The binder, a nanobody, covers a largely helical surface of the lactose-specific IIa component of a phosphotransferase system from the Terrabacteria group. Beside the helices lies a short strand, flanked by loops, whose backbone is available for hydrogen bonding.

Target sequence: MDKTTIEQLNSAAMQIILHAGDCRNLLNEAINDLLDDKSEEEVKEKITQAKKEITKAHVIQTDMIQSSINEEELQTTLLFTHAQDTLMTINSEVNLVQSMIRLYRKLEK

Starting nanobody: QLQLVESGGGLVQPGGSLRLSCAASGFSDDSLLDAWVRQPHGKGLEYIAQISLGGFFIYYSDSVKGRFTISRDNAKNTLYLQMNSLKPEDTAMYYCAKSVREGFKIKIYKGQGTQVTVSS

In silico complex, binder last:
């Protein structure tokens, strides 16, 4: 695997990790807003912003994979593999936070 | 043996609809990304729709956004593409693809394809 490909994979990985971290921060803010009795609209907007951040990370991953369709495989780096796992973890956190908000609101009533 | 088998292609008039299916066999449930890829005659491959494991991330190219819908039935291990408002420009061989992490590489598996022809 040449130096340019390694550099591209690791650059993409760093961007994925950054966007995943931003997503997590927004999810935490959404939960704090919920606990501070902010409006349903304010909490939903933070979730929408979090989803936009993680979508940027997914686009970066898909662009890297798409570039290898003709070769039918992509050699990875340790950092890119870590970024993919981080991305999947944050996807699960988005789903869990949304479920937690729905449960919290049902229990309030 | 790992297999991807596309079906559901055919000849349809402009404005029509088709639903493509991709039956997967031999794959573990660990695919990173399932996709539909098309190749118009004499042109390169174009990723048009993608769905991640768990279904959280779904992406469409601008050329099909709003007209095509990707979905997956995990119980049947089958990927679908609902194609509406078909245009002559959608004429292509359609492949499903699965991207799977295998050790220190990502392998991309693709079926033999199913032809979609949009013509009067």

Numbering is sequential along each chain and follows no antibody scheme. Initially, binder residues 104 to 108 run along the target strand, pairing with the backbone of Glu72, Leu74 and Thr76. Binder Leu33, Leu45, Tyr47, Gln50, Phe56 and Phe57 cover the target from Lys51 to Ile69, and binder Arg101 forms a salt bridge with target Asp85. All structures and binding outcomes here are computational predictions, not measurements.

## Mutant 1

Binder phenylalanine 56, which rests against target Lys51, Ile54 and Val94, is mutated to isoleucine. With this mutation, predicted affinity stays about where it was, and the starting design is retained. Ile56 touches target Asn91 instead, and binder Leu32 meets target Ile65. The aromatic contacts appear dispensable or replaceable.

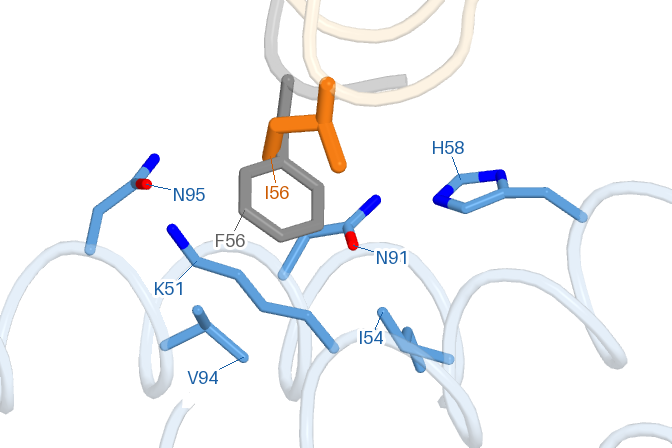
Phenylalanine 56 (gray) to isoleucine (orange), with target residues including Lys51, Ile54, Asn91 and Val94 in blue. Only one of the repeated predictions is pictured each time, with dashes for its possible hydrogen bonds; some don't hold up in repeat predictions, and the text doesn't count them.

## Mutant 2

The binder takes two mutations, phenylalanine 104 to glycine and isoleucine 106 to phenylalanine. Phe104 pairs with the backbone of target Thr76, while Ile106 pairs with Leu74 and touches both Leu74 and Ile65. Once these changes are made, the binder is predicted to bind far more loosely, and both are discarded. No reliable bound structure emerges. Added flexibility at 104 or crowding at 106 could disturb the pairing, but the two cannot be separated.

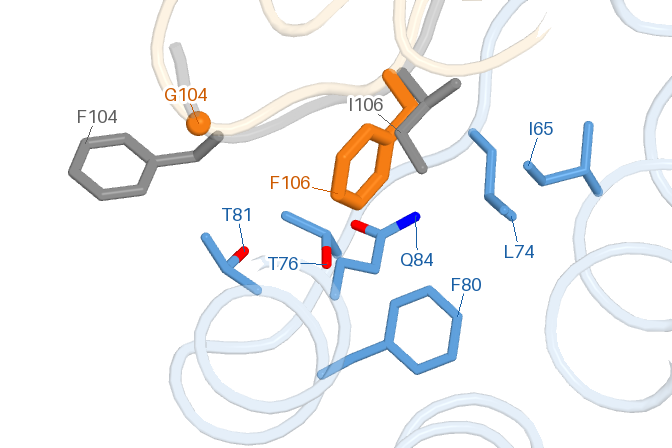
Phenylalanine 104 to glycine and isoleucine 106 to phenylalanine, with target Ile65, Leu74, Thr76 and Phe80.

## Mutant 3

Binder glycine 54, which has no consistent target contact, is mutated to leucine. The prediction puts this mutant on par with the starting design, which stays in place. Leu54 only grazes target Asn91, and binder Phe104 gains a backbone hydrogen bond to target Gln75. The new side chain probably buries too little surface to matter.

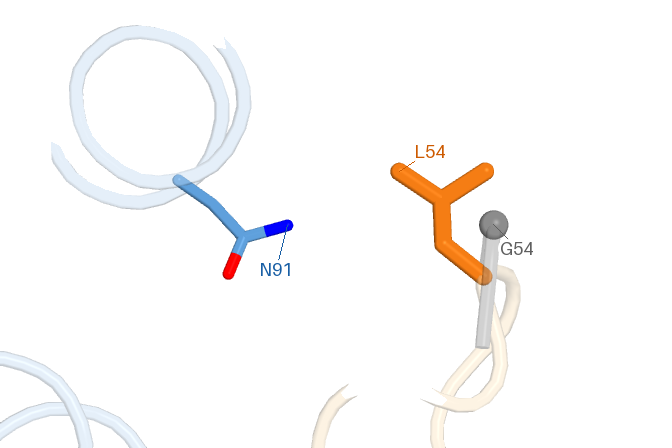
Glycine 54 to leucine, with target Asn91.

## Mutant 4

Binder aspartate 29 is mutated to phenylalanine and phenylalanine 56 to glycine. Asp29 has no regular partner on the target, whereas Phe56 touches Lys51, Ile54 and Val94. With these mutations, computed affinity is essentially unchanged, and neither is kept. Neither new residue holds a target contact, which again suggests that the ring at 56 contributes little.

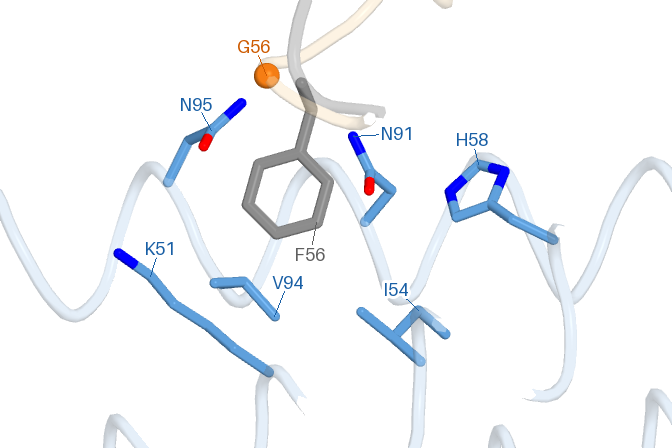
Phenylalanine 56 to glycine, with target Lys51, Ile54 and Val94.

## Mutant 5

Binder phenylalanine 57 is mutated to methionine and isoleucine 106 to leucine. Phe57 lies across target Thr55, His58, Val59 and Thr62, and Ile106 sits against target Ile65 and Leu74. With both in place, the binder is expected to hold the target more loosely, so the pair is dropped. Its placement is too uncertain to assign contacts. Both replacements are hydrophobic, so shape probably matters at one or both sites.

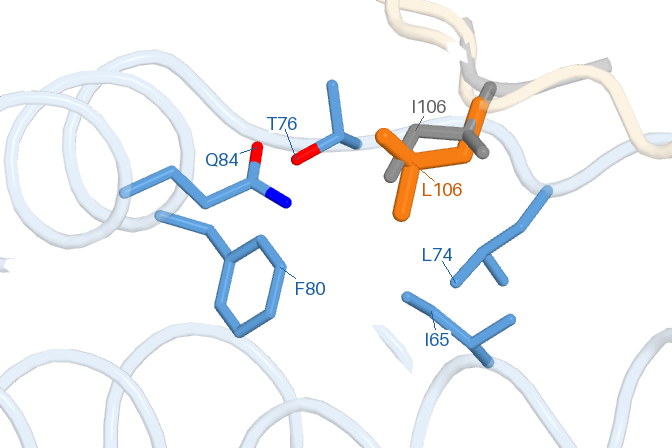
Isoleucine 106 to leucine, with target Ile65, Leu74 and Thr76.

## Mutant 6

Binder serine 99 is mutated to arginine and phenylalanine 104 to tyrosine. Ser99 just brushes target Ile65, and Phe104 pairs with target Thr76. The mutant is modelled as a far weaker binder than the starting design and is set aside. No dependable complex is available to show why, although either the long arginine or the added hydroxyl might be hard to accommodate.

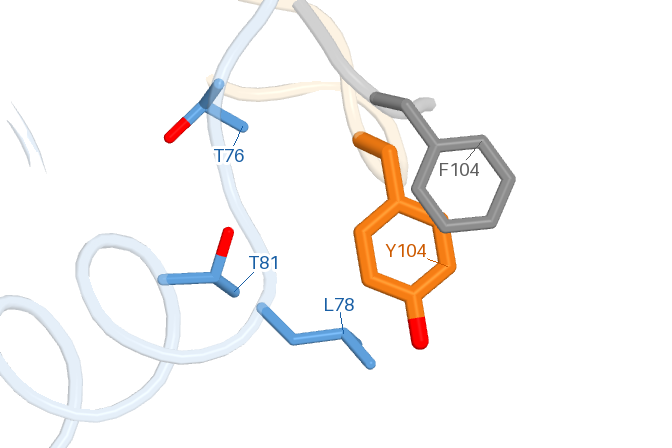
Phenylalanine 104 to tyrosine, with target Thr76, Leu78 and Thr81.

## Mutant 7

Binder leucine 33 is mutated to threonine and glycine 55 to serine. Leu33 touches target Thr62 and Ile65, while Gly55 makes no lasting contact. With these mutations, predicted affinity rises, and this becomes the best design so far. Neither new residue steadily engages the target. Binder Tyr59 now meets target Gln66, and binder Ile108 leaves target Ile65. The binder may settle differently, but the contacts do not clearly explain the gain.

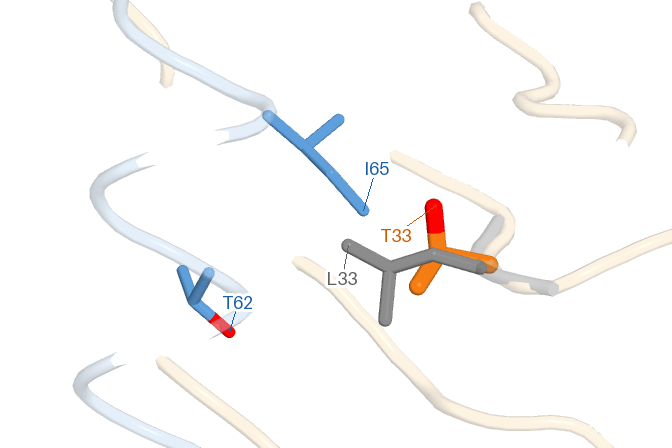
Leucine 33 to threonine, with target Thr62 and Ile65.

## Mutant 8

Binder isoleucine 106, now against target Leu74 and Thr76, is mutated to tryptophan. Once it is introduced, predicted binding is far looser than in the best design so far, and isoleucine stays. Trp106 keeps the backbone bond to Leu74 and reaches target Met64, Ile65 and Phe80. However, hydrogen bonds from binder Gln50 to target Gln66 and from the binder Phe104 backbone to Thr76 are lost. The bulky ring probably fits only by displacing its neighbours.

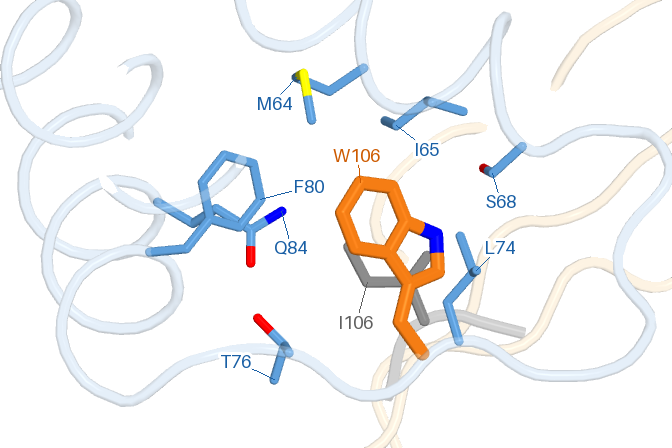
Isoleucine 106 to tryptophan, with target Met64, Ile65, Leu74 and Phe80.

## Mutant 9

Binder serine 52 is mutated to glutamate and phenylalanine 104 to leucine. Ser52 has no stable contact, while Phe104 bonds to target Thr76 through its backbone and touches Leu78. The mutant is predicted to bind more tightly than the best design so far and replaces it. Glu52 hydrogen bonds to target His58 and Gln61. Leu104 preserves the earlier contacts and adds target Thr77, while binder Phe56 leaves target Asn91 and Val94. Glutamate plausibly reaches polar partners that serine cannot, although either mutation may supply the gain.

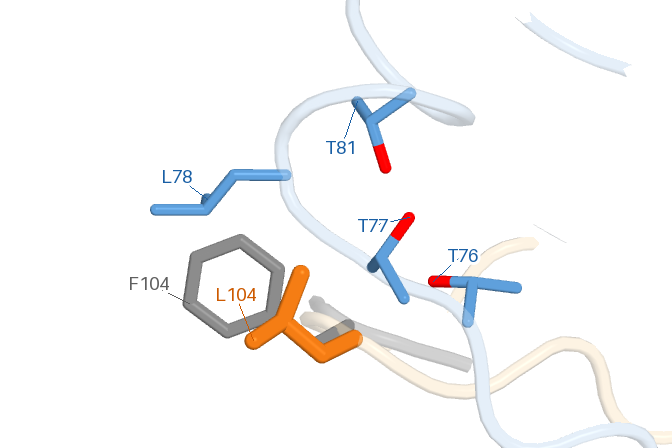
Phenylalanine 104 to leucine, with target Thr76, Thr77 and Leu78.

## Mutant 10

Binder tyrosine 59, which lies against target Thr62 and Gln66, is mutated to histidine. With this mutation, computed affinity falls, and tyrosine is retained. His59 touches only Thr62, and losses elsewhere include the hydrogen bond from binder Gln50 to Gln66. The smaller, more polar ring seems unable to span both turns of the helix.

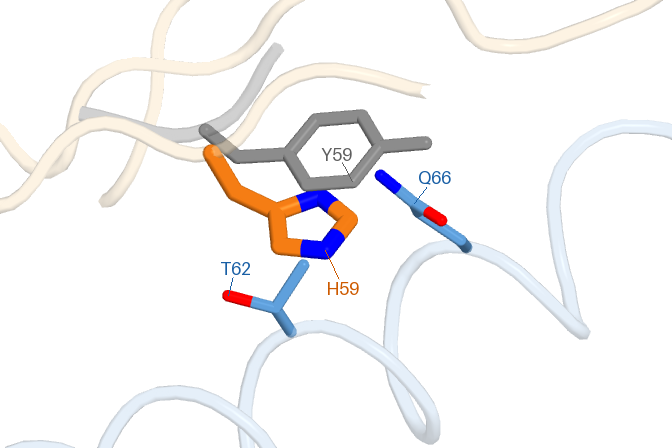
Tyrosine 59 to histidine, with target Thr62 and Gln66.

## Mutant 11

Binder tyrosine 59 is mutated to arginine and isoleucine 106 to proline. Tyr59 covers target Thr62 and Gln66, while Ile106 touches target Leu74 and Thr76 and pairs with the Leu74 backbone. Once both are changed, the binder is expected to bind far more loosely, and neither is kept. Arg59 trades Gln66 for a salt bridge with target Asp63, and backbone pairing disappears at binder positions 104 and 106. Proline lacks an amide hydrogen and likely breaks the pairing, though arginine may share the cost.

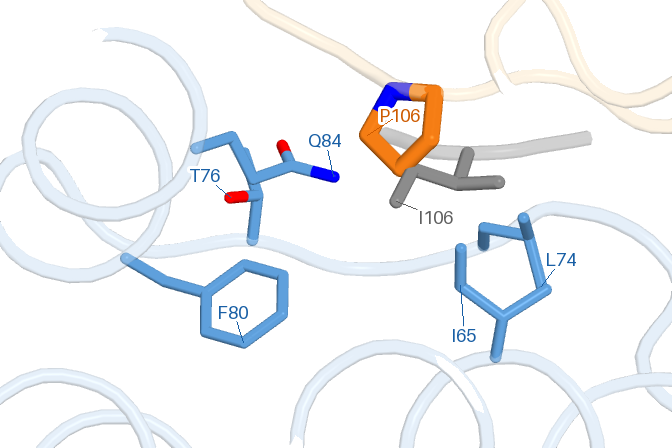
Isoleucine 106 to proline, with target Leu74 and Thr76.

## Mutant 12

Binder isoleucine 108 is mutated to lysine. Ile108 touches target Ser68, Ile69 and Glu72 and pairs with the Glu72 backbone. The prediction is for tighter binding than the best design so far, and lysine is carried forward. Lys108 keeps the pairing, lies along target Ile65 and Glu72, and hydrogen bonds to the Ser68 side chain and the backbones of Ile65 and Ser68. Its amino group probably suits the carbonyl oxygens exposed where the target helix ends.

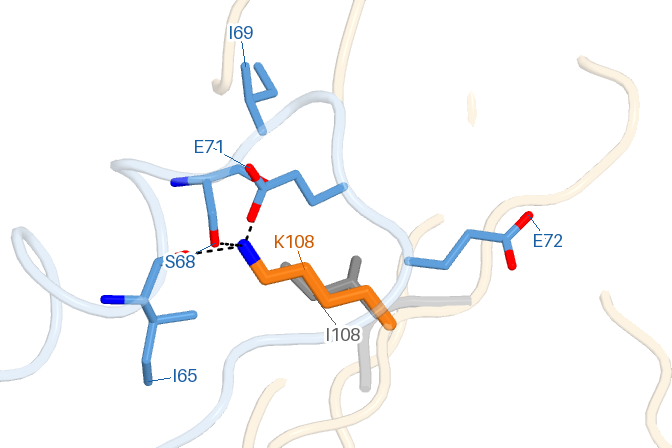
Isoleucine 108 to lysine, with target Ile65, Ser68, Ile69 and Glu72.

## Mutant 13

Binder phenylalanine 57, now resting on target His58, is mutated to aspartate. With this mutation, predicted affinity falls sharply, and phenylalanine stays. Asp57 scarcely reaches target Thr55 and His58, and binder Gln50, Ser55 and Tyr59 lose contacts with target Gln66, Met88 and Thr62, respectively. A short, charged side chain apparently cannot replace a ring that covers the helix and helps seat nearby residues.

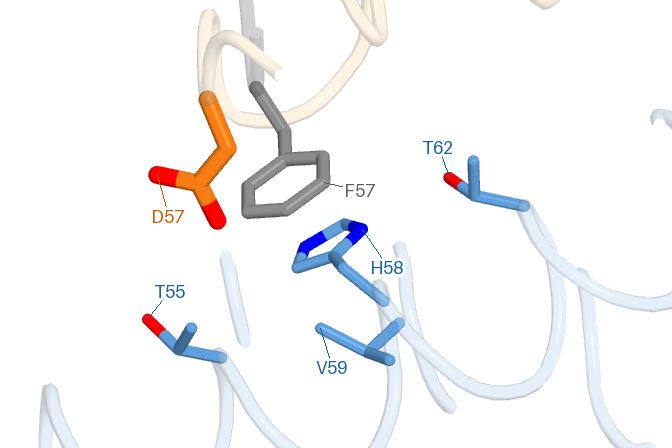
Phenylalanine 57 to aspartate, with target Thr55, His58, Val59 and Thr62.

## Mutant 14

Binder lysine 105, which touches target Gln75 and forms a salt bridge with Glu73, is mutated to valine. Once valine is in place, the binder is modelled to bind much as before, and the mutation is not adopted. Val105 still touches Glu73, but the salt bridge and Gln75 contact are gone. The charge pair may add little because water competes for both partners.

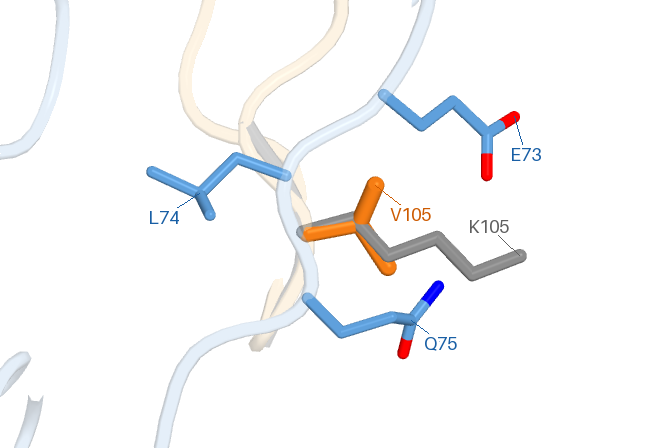
Lysine 105 to valine, with target Glu73, Leu74 and Gln75.

## Mutant 15

Binder phenylalanine 57 is mutated to tyrosine and leucine 104 to asparagine. Phe57 contacts target His58, while Leu104 touches target Leu78 and bonds through its backbone to Gln75 and Thr76. The mutant is predicted to be a weaker binder than the best design so far and is dropped. Tyr57 adds target Thr55 and Val59, but Asn104 retains only the backbone pairing with Thr76. Losing hydrophobic cover on Leu78 is a plausible cause, although tyrosine may also contribute.

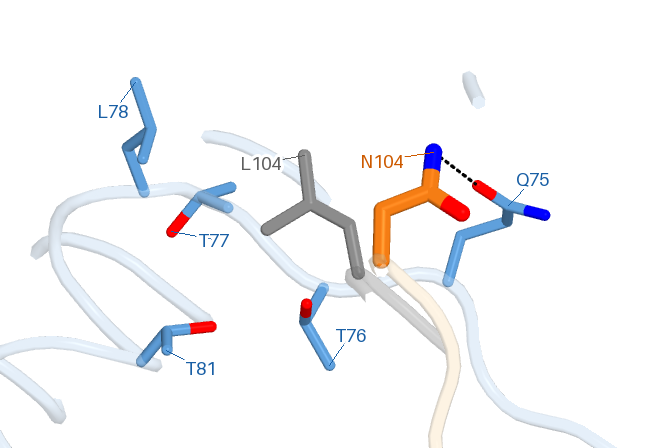
Leucine 104 to asparagine, with target Gln75, Thr76 and Leu78.

## Mutant 16

Binder serine 31 is mutated to glycine and glycine 54 to alanine. Ser31 has no persistent contact, and Gly54 only skims target Met88. With these mutations, computed affinity holds roughly level, and neither is carried forward. Neither new residue engages the target consistently, suggesting that both positions are peripheral.

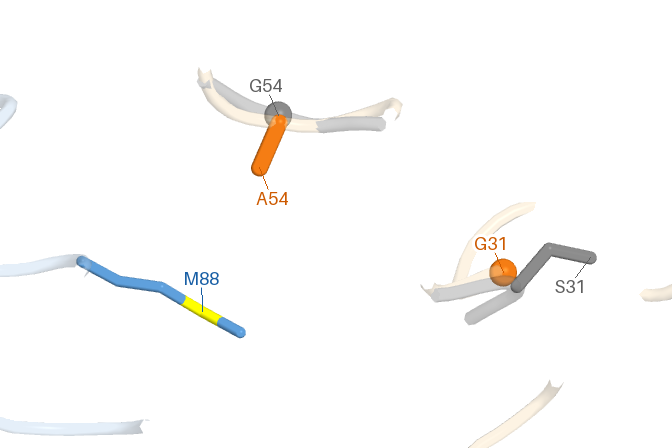
Serine 31 to glycine and glycine 54 to alanine, with target Met88.

## Mutant 17

Binder lysine 105 is mutated to isoleucine and lysine 107 to arginine. Lys105 touches target Gln75 and forms the salt bridge with Glu73, while Lys107 lightly contacts Glu72 and Glu73. Once both are changed, the binder is expected to bind about as before, so the best design so far stands. Ile105 still touches Glu73, and Arg107 takes over the salt bridge, which again appears to matter little.

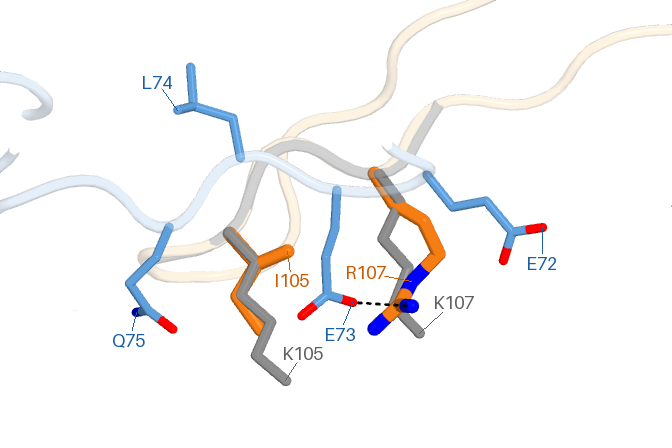
Lysine 105 to isoleucine and lysine 107 to arginine, with target Glu72, Glu73 and Gln75.

## The final design and the target's preferences

Mutant 12 is the best design overall and is predicted to bind far better than the start, with a confidently modelled interface. It carries leucine 33 to threonine, serine 52 to glutamate, glycine 55 to serine, phenylalanine 104 to leucine and isoleucine 108 to lysine.

Final nanobody: QLQLVESGGGLVQPGGSLRLSCAASGFSDDSLTDAWVRQPHGKGLEYIAQIELGSFFIYYSDSVKGRFTISRDNAKNTLYLQMNSLKPEDTAMYYCAKSVREGLKIKKYKGQGTQVTVSS

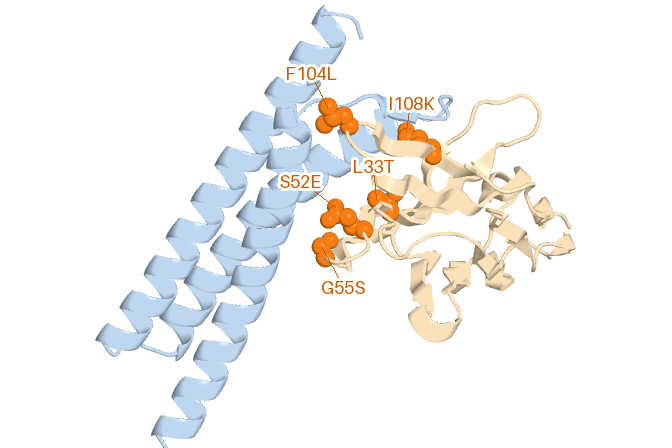
The final complex, with the target pale blue, the binder pale orange and the side chains that differ from the start as orange spheres.

Along the target strand, the predictions favor intact backbone pairing of binder positions 104, 106 and 108 with target Thr76, Leu74 and Glu72. They prefer isoleucine at 106 and a lysine at 108 that can hydrogen bond to the end of the helix. On the helical face, they favor aromatic binder residues, with Phe57 on target His58 and Tyr59 across Thr62 and Gln66. Hydrophobic Leu104 beside target Leu78 and polar Glu52 beside target His58 and Gln61 are supported as a pair, as are binder Thr33 and Ser55.

Binder positions 54, 56 and 105 tolerate the changes tried without predicted benefit. The predictions argue against tryptophan at 106, aspartate at 57 and histidine at 59. On the weaker evidence of double mutants, they also disfavor proline or other replacements at 106, and glycine or polar side chains at 104.